Student: The target is chromate reductase from Thermosporothrix: MTIHIVGFTGSIRKGSFNRATLETARELLPSDVELEIISIGDLPLFNQDLETNLPEPVVQFREKIRNADGLLISSPEHNHSMPAALKNALDWSSRPVNNPIMRGKPTAVMAGGANTGAVRAMEHVRQVLLHLEVNLVNKPEVLFFNIWNLVNEEGKITDPTTLQFMNTMLQNLVALIRQTKADLALAH

The starting minibinder is: MREDAVRFEMELEPDEKNGIYILIIYFYDENDDEEETVGIIPDKDQAEREFEYLKRRWKRRLGQ

Predicted starting complex, target first:
Amino acid sequence: MTIHIVGFTGSIRKGSFNRATLETARELLPSDVELEIISIGDLPLFNQDLETNLPEPVVQFREKIRNADGLLISSPEHNHSMPAALKNALDWSSRPVNNPIMRGKPTAVMAGGANTGAVRAMEHVRQVLLHLEVNLVNKPEVLFFNIWNLVNEEGKITDPTTLQFMNTMLQNLVALIRQTKADLALAH
Amino acid sequence: MREDAVRFEMELEPDEKNGIYILIIYFYDENDDEEETVGIIPDKDQAEREFEYLKRRWKRRLGQ
Repeated sequence: MTIHIVGFTGSIRKGSFNRATLETARELLPSDVELEIISIGDLPLFNQDLETNLPEPVVQFREKIRNADGLLISSPEHNHSMPAALKNALDWSSRPVNNPIMRGKPTAVMAGGANTGAVRAMEHVRQVLLHLEVNLVNKPEVLFFNIWNLVNEEGKITDPTTLQFMNTMLQNLVALIRQTKADLALAH
Repeated sequence: MREDAVRFEMELEPDEKNGIYILIIYFYDENDDEEETVGIIPDKDQAEREFEYLKRRWKRRLGQ
């Protein structure tokens, strides 16, 4: 049975280095695991007035999250925090309040940036995800310092040690997904 | 992770063949359950500075 992971980044520009970490993750995953990288840049700013008639991009985003077996998030750091687009996506995932699409969802987080490795963005993303009650992978979380030095001209990460740590994180995400699916089967 | 930690340990390992430095922070909660943060740093001087900075930061937060 194919495992479906949905991935997104807080960077909305094409060619972003955080997008490249997701593309690298797709190449590392085994053939029975699919990573669908989605865009969050077309989500309108969260507004409670819109909850009575959800915009189509929000409906589509929420449906992709609901149907995913797991999530993979790669965040840059903007002003010592996550980018506005990422926070906005997480806000929409929390609404409407009677439909908690992220609760219990196996989730892994990477972060990468210029000088700080996106340490503070990682802390803030974790804080939100824990509030949303995801099932978070904690061995390891991966931070990329000076991420432009790790991504080559073809948009790929090729350093074998970096790939090894990314692969460990991804294997733990897949294992958590398999355990979650097995636990649900036993409950019935 | 870090909110429940009561103790931490850190390592800085060179991978000179690939020109990168691996910073690992181990976090332990009161049950001795472990979490890990791995930083990939492609510059020696930066790796040494980040190691000392993060060590001071976590010592302050955990009172070590």

All structures and binding effects here are predicted, not measured.

What happens with proline in place of the binder's Arg2, isoleucine in place of Glu35 and glutamate in place of Gln46?

Tutor: Computed binding goes down. Salt bridges from Arg2 to target Glu141 and from Glu35 to target Arg126 vanish, as does Gln46's hydrogen bond to the target's Asn115 backbone. Any of these losses could matter.

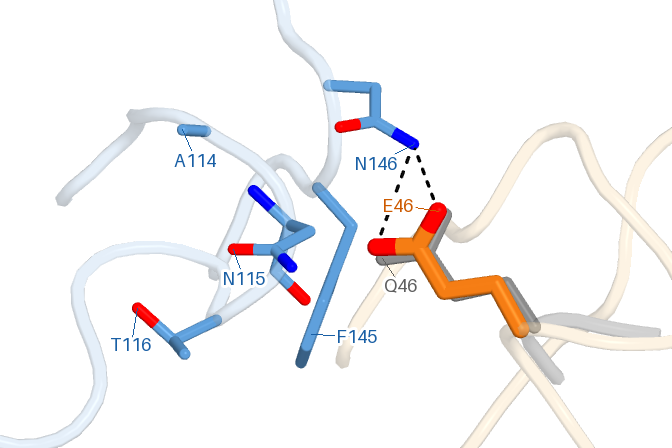
Glutamate in place of Gln46 near Asn115 and Asn146, with the old side chain gray, the new one orange and target residues blue. These views use one predicted model apiece and draw its polar contacts as dashes; the text counts only contacts that most of the models share.

Student: And aspartate in place of Glu34, with tyrosine in place of both Arg57 and Arg61?

Tutor: Computed binding drops, and no reliable pose emerges. Glu34 pairs with target Lys139, and both arginines with target Glu123. Disturbing these charge pairs together may be too much.

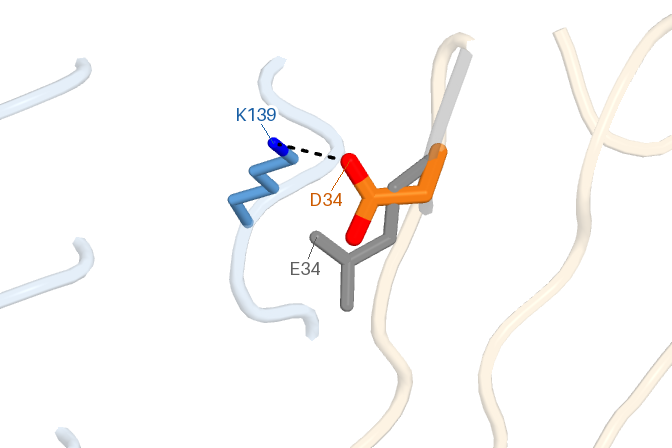
Aspartate in place of Glu34, beside target Lys139.

Student: What about glutamine in place of Val38, serine in place of Ile40 and aspartate in place of Glu50?

Tutor: Computed binding falls steeply, leaving the pose uncertain. Val38 and Ile40 sit on the binder's third strand, which pairs with a target strand, and cover target Pro140, Phe165 and Leu150. Polar replacements probably suit that greasy patch poorly. Glu50 rests against target Phe145.

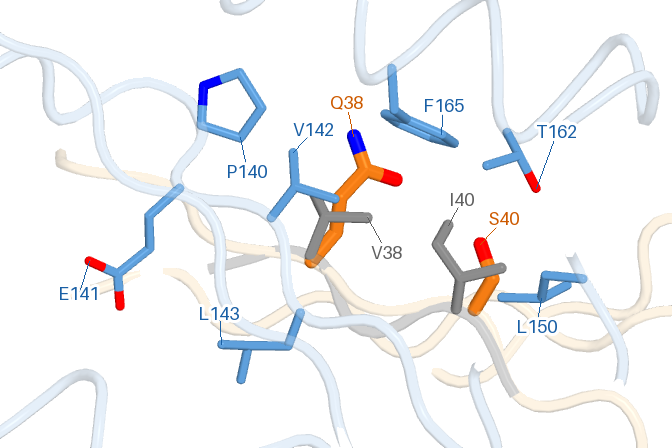
Glutamine in place of Val38 and serine in place of Ile40, overlaid on the earlier pose near target Pro140, Leu150 and Phe165.

Student: Serine in place of Pro42?

Tutor: Computed binding holds steady. This loop proline nestles against target Phe145, Asn146, Asn149 and Leu150. Serine instead hydrogen-bonds to Asn149, apparently an even trade.

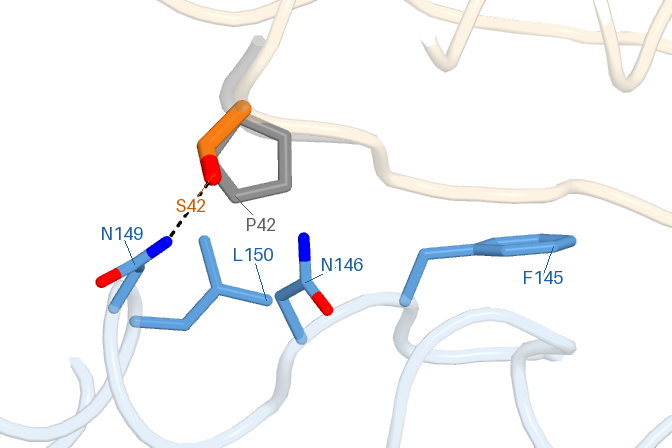
Serine in place of Pro42, near target Phe145 and Asn149.

Student: Suppose we put isoleucine in place of Arg2, threonine in place of Ile22 and lysine in place of Glu50?

Tutor: Computed binding goes far down, with no trustworthy pose. The mutant removes Arg2's charge, shrinks a side chain touching target Thr161 and Phe165, and reverses the charge beside target Phe145. Their effects can't be separated.

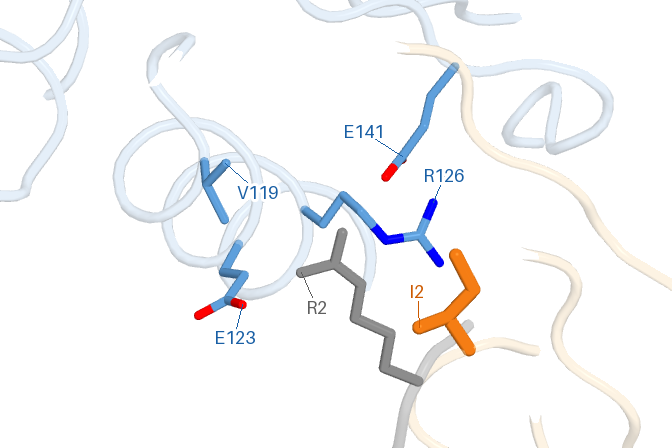
Isoleucine in place of Arg2, overlaid on the earlier pose near target Glu123, Arg126 and Glu141.

Student: Aspartate in place of Ile20, asparagine in place of Pro42 and tyrosine in place of Arg57?

Tutor: Computed binding drops sharply, and the placement is again unclear. Ile20 lies against target Asp159, so aspartate there might be repelled. Pro42's packing and Arg57's salt bridge are also at stake.

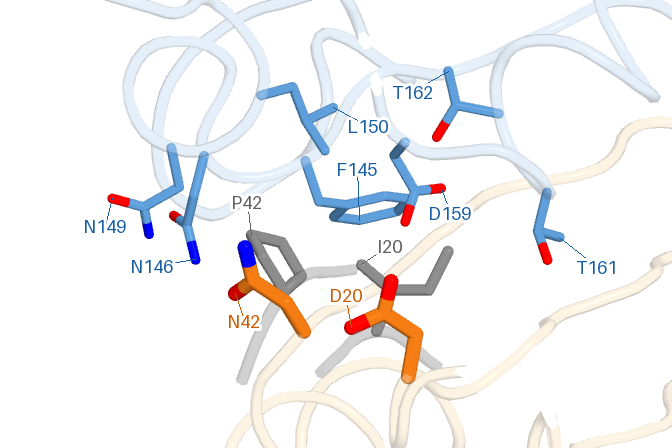
Asparagine in place of Pro42 and aspartate in place of Ile20, with target Asn149, Asp159 and Thr161.

Student: How about serine in place of Asp15, aspartate in place of Glu50 and arginine in place of Tyr53?

Tutor: Computed binding barely moves. Serine replaces a like-charge encounter with target Asp159 by a hydrogen bond, while arginine does the reverse at target Arg120, so they may cancel. Asp50 still touches target Phe145, suggesting it wasn't the main problem in its earlier mutant.

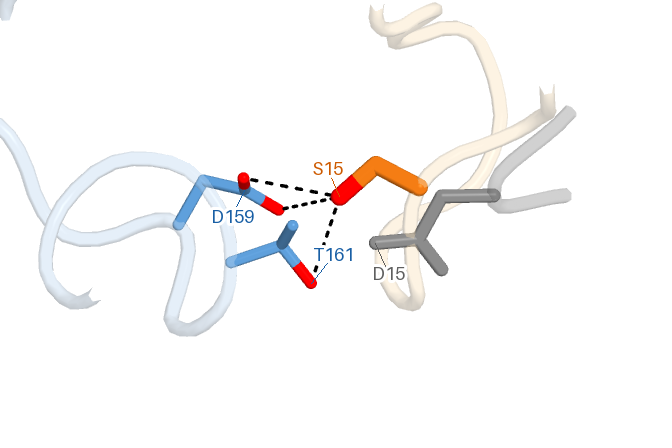
Serine in place of Asp15, beside target Asp159 and Thr161.

Student: Asparagine in place of Tyr53, alone?

Tutor: Computed binding stays about level. The hydrogen bond from this helix position to target Arg120 disappears, so it seems dispensable.

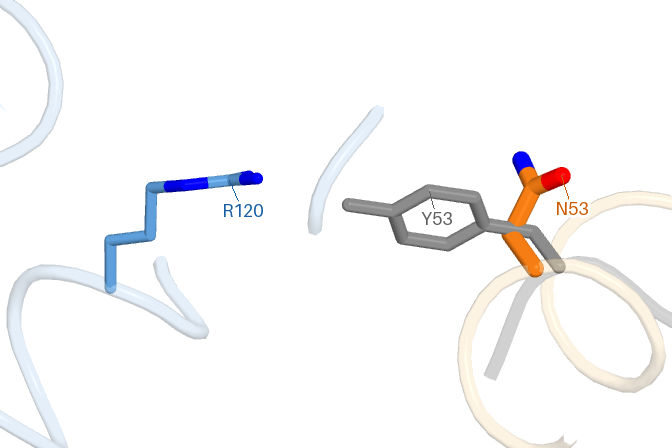
Asparagine in place of Tyr53, near target Arg120.

Student: Glutamine in place of Glu50?

Tutor: Computed binding goes up, making this the best design so far. Glutamine stays against target Phe145 and adds a hydrogen bond to the target's Asn115 backbone. Its amide can donate to a carbonyl, which charged glutamate cannot, and that probably explains the gain.

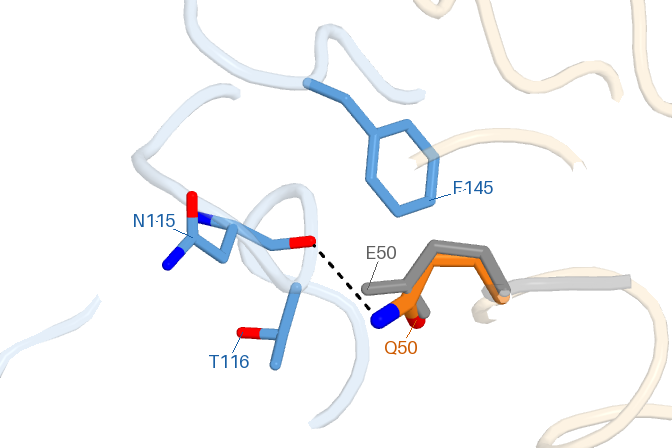
Glutamine in place of Glu50, with target Asn115, Thr116 and Phe145.

Student: Building on that, tyrosine in place of Glu35, glutamine in place of Asp43 and tyrosine in place of Arg57?

Tutor: Computed binding rises greatly, and all three changes are kept. Tyr35 still touches target Asn138, without the hydrogen bond. Gln43 hydrogen-bonds to target Asn149, where aspartate had no lasting contact. Tyr57 spreads over target Val119, Arg120 and Glu123, while the binder's Arg2 takes over the salt bridge to Glu123. Tyr57 also appears in two mutants that fare worse, so it can't be credited alone.

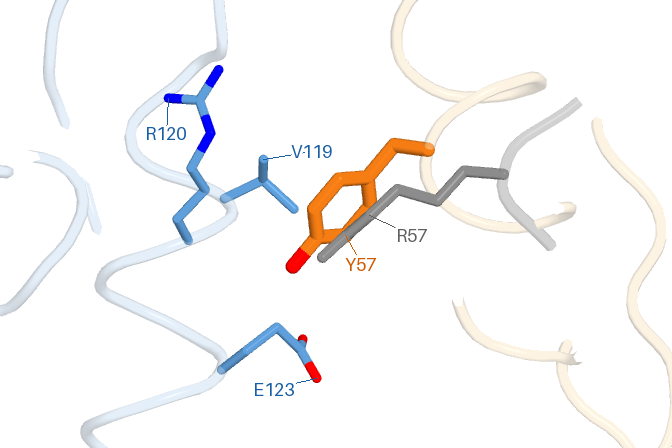
Tyrosine in place of Arg57, with target Val119, Arg120 and Glu123.

Student: Serine in place of Asn18, lysine in place of Ile24 and leucine in place of Glu36?

Tutor: Up goes computed binding, and this becomes the best design so far. Ser18 hydrogen-bonds to target Asp159, which asparagine lay against. Lys24 reaches target Phe165, as isoleucine did not. Leu36 keeps the strand pairing, and its hydrocarbon may suit target Pro140 and the stalk of Lys139. Any of them could contribute.

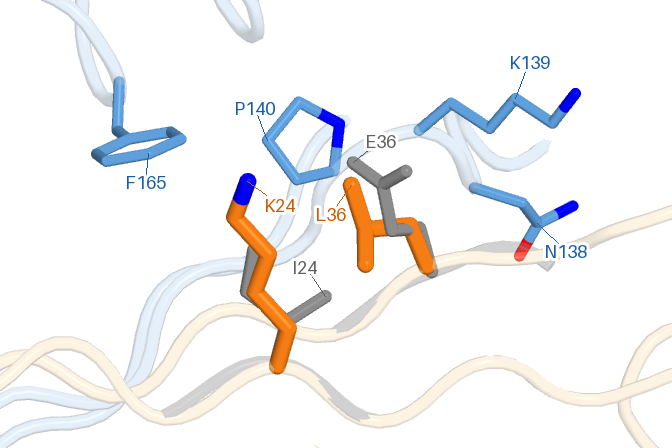
Leucine in place of Glu36 and lysine in place of Ile24, near target Lys139, Pro140 and Phe165.

Student: Tyrosine in place of Met1?

Tutor: Computed binding goes down. Both side chains lean on target Leu130, so the contacts don't explain it.

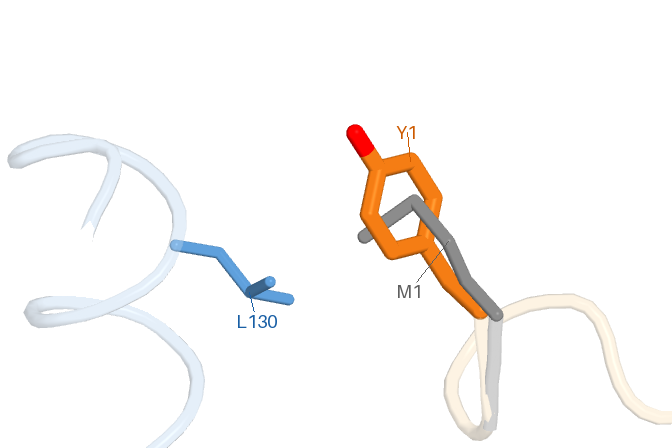
Tyrosine in place of Met1, beside target Leu130.

Student: Tyrosine in place of Arg2?

Tutor: Computed binding plunges. Tyrosine still touches target Arg126 but cannot form arginine's salt bridges to target Glu123 and Glu141. This single change suggests that positive charge matters here, consistent with the proline and isoleucine mutants.

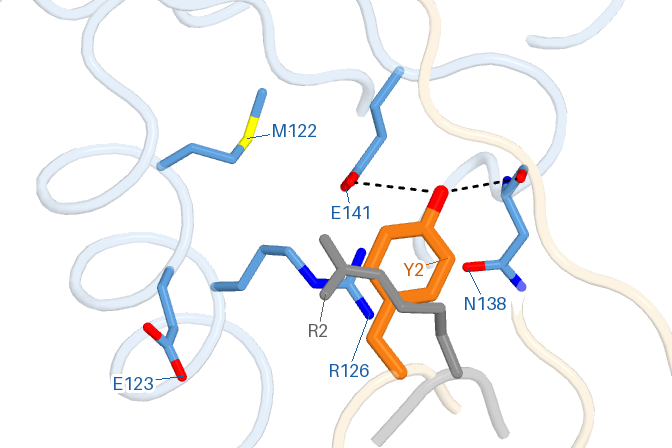
Tyrosine in place of Arg2, among target Glu123, Arg126 and Glu141.

Student: Methionine in place of Leu54?

Tutor: Computed binding is essentially unchanged. Methionine keeps this helix position against target Phe145 and also reaches target Val119, so either hydrophobic residue seems adequate.

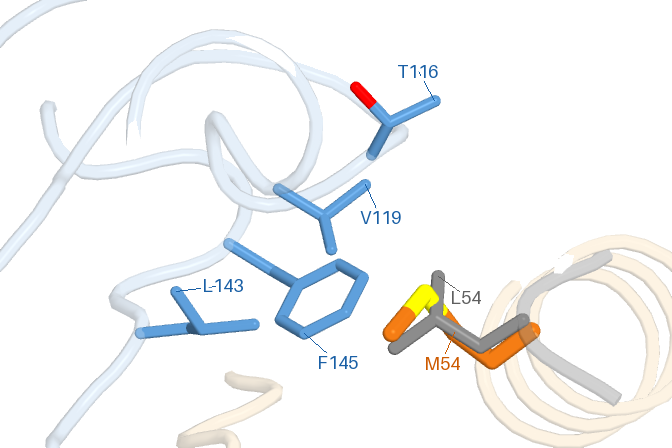
Methionine in place of Leu54, near target Val119 and Phe145.

Student: Aspartate in place of Leu36, histidine in place of Gln50 and lysine in place of Arg61?

Tutor: Computed binding goes down a long way. Asp36 keeps the strand pairing and His50 keeps glutamine's hydrogen bonds. However, Lys61 only grazes target Glu123, which arginine pressed against, and the binder's Glu34 loses its salt bridge to target Lys139. Asp36 might compete for that lysine, but no change is isolated.

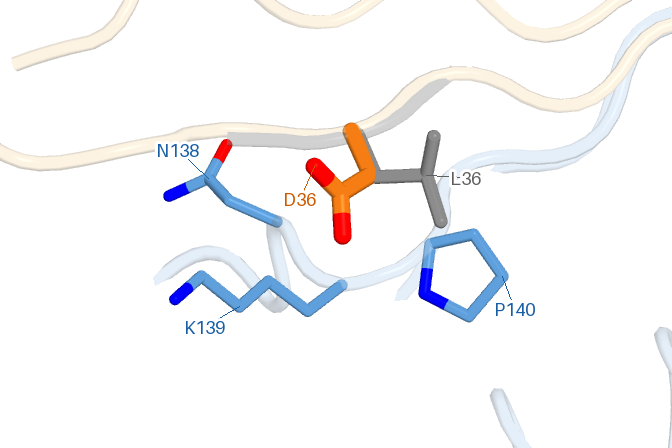
Aspartate in place of Leu36, with target Asn138, Lys139 and Pro140.

Student: Which design is best overall?

Tutor: The one that gains Ser18, Lys24 and Leu36 on top of Tyr35, Gln43, Gln50 and Tyr57. Its computed binding is far above the start, with a confidently predicted interface: MREDAVRFEMELEPDEKSGIYILKIYFYDENDDEYLTVGIIPQKDQAERQFEYLKRYWKRRLGQ

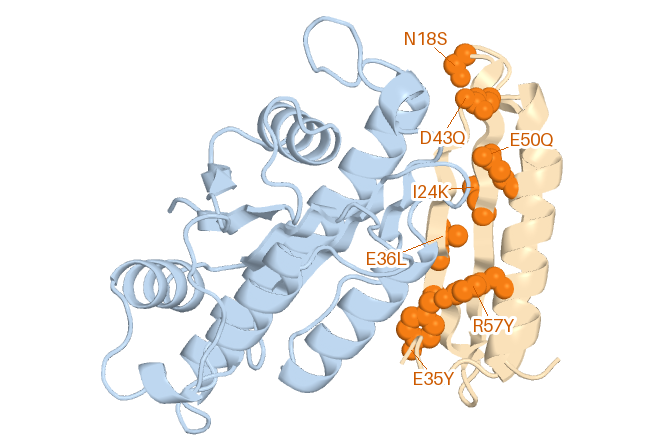
The final complex, with the target pale blue, the binder pale orange and changed side chains as orange spheres.

Student: So what does this target want?

Tutor: The predictions favor a binder strand paired along target Asn138 to Phe145, with hydrophobic Leu36, Val38 and Ile40, supported by Ile22, covering the target's Pro140, Leu150 and Phe165. Single changes best support binder Arg2, between target Glu123 and Glu141, and a neutral hydrogen-bond donor, Gln50, by target Asn115. Binder Gln43 at target Asn149 and Tyr57 over target Val119 are favored as part of a group, while binder positions 42, 53 and 54 allow some variation.

The predictions argue against losing Arg2's charge or putting tyrosine at position 1 and, less certainly, against polar residues at 38 and 40 or aspartate at 20 and 36.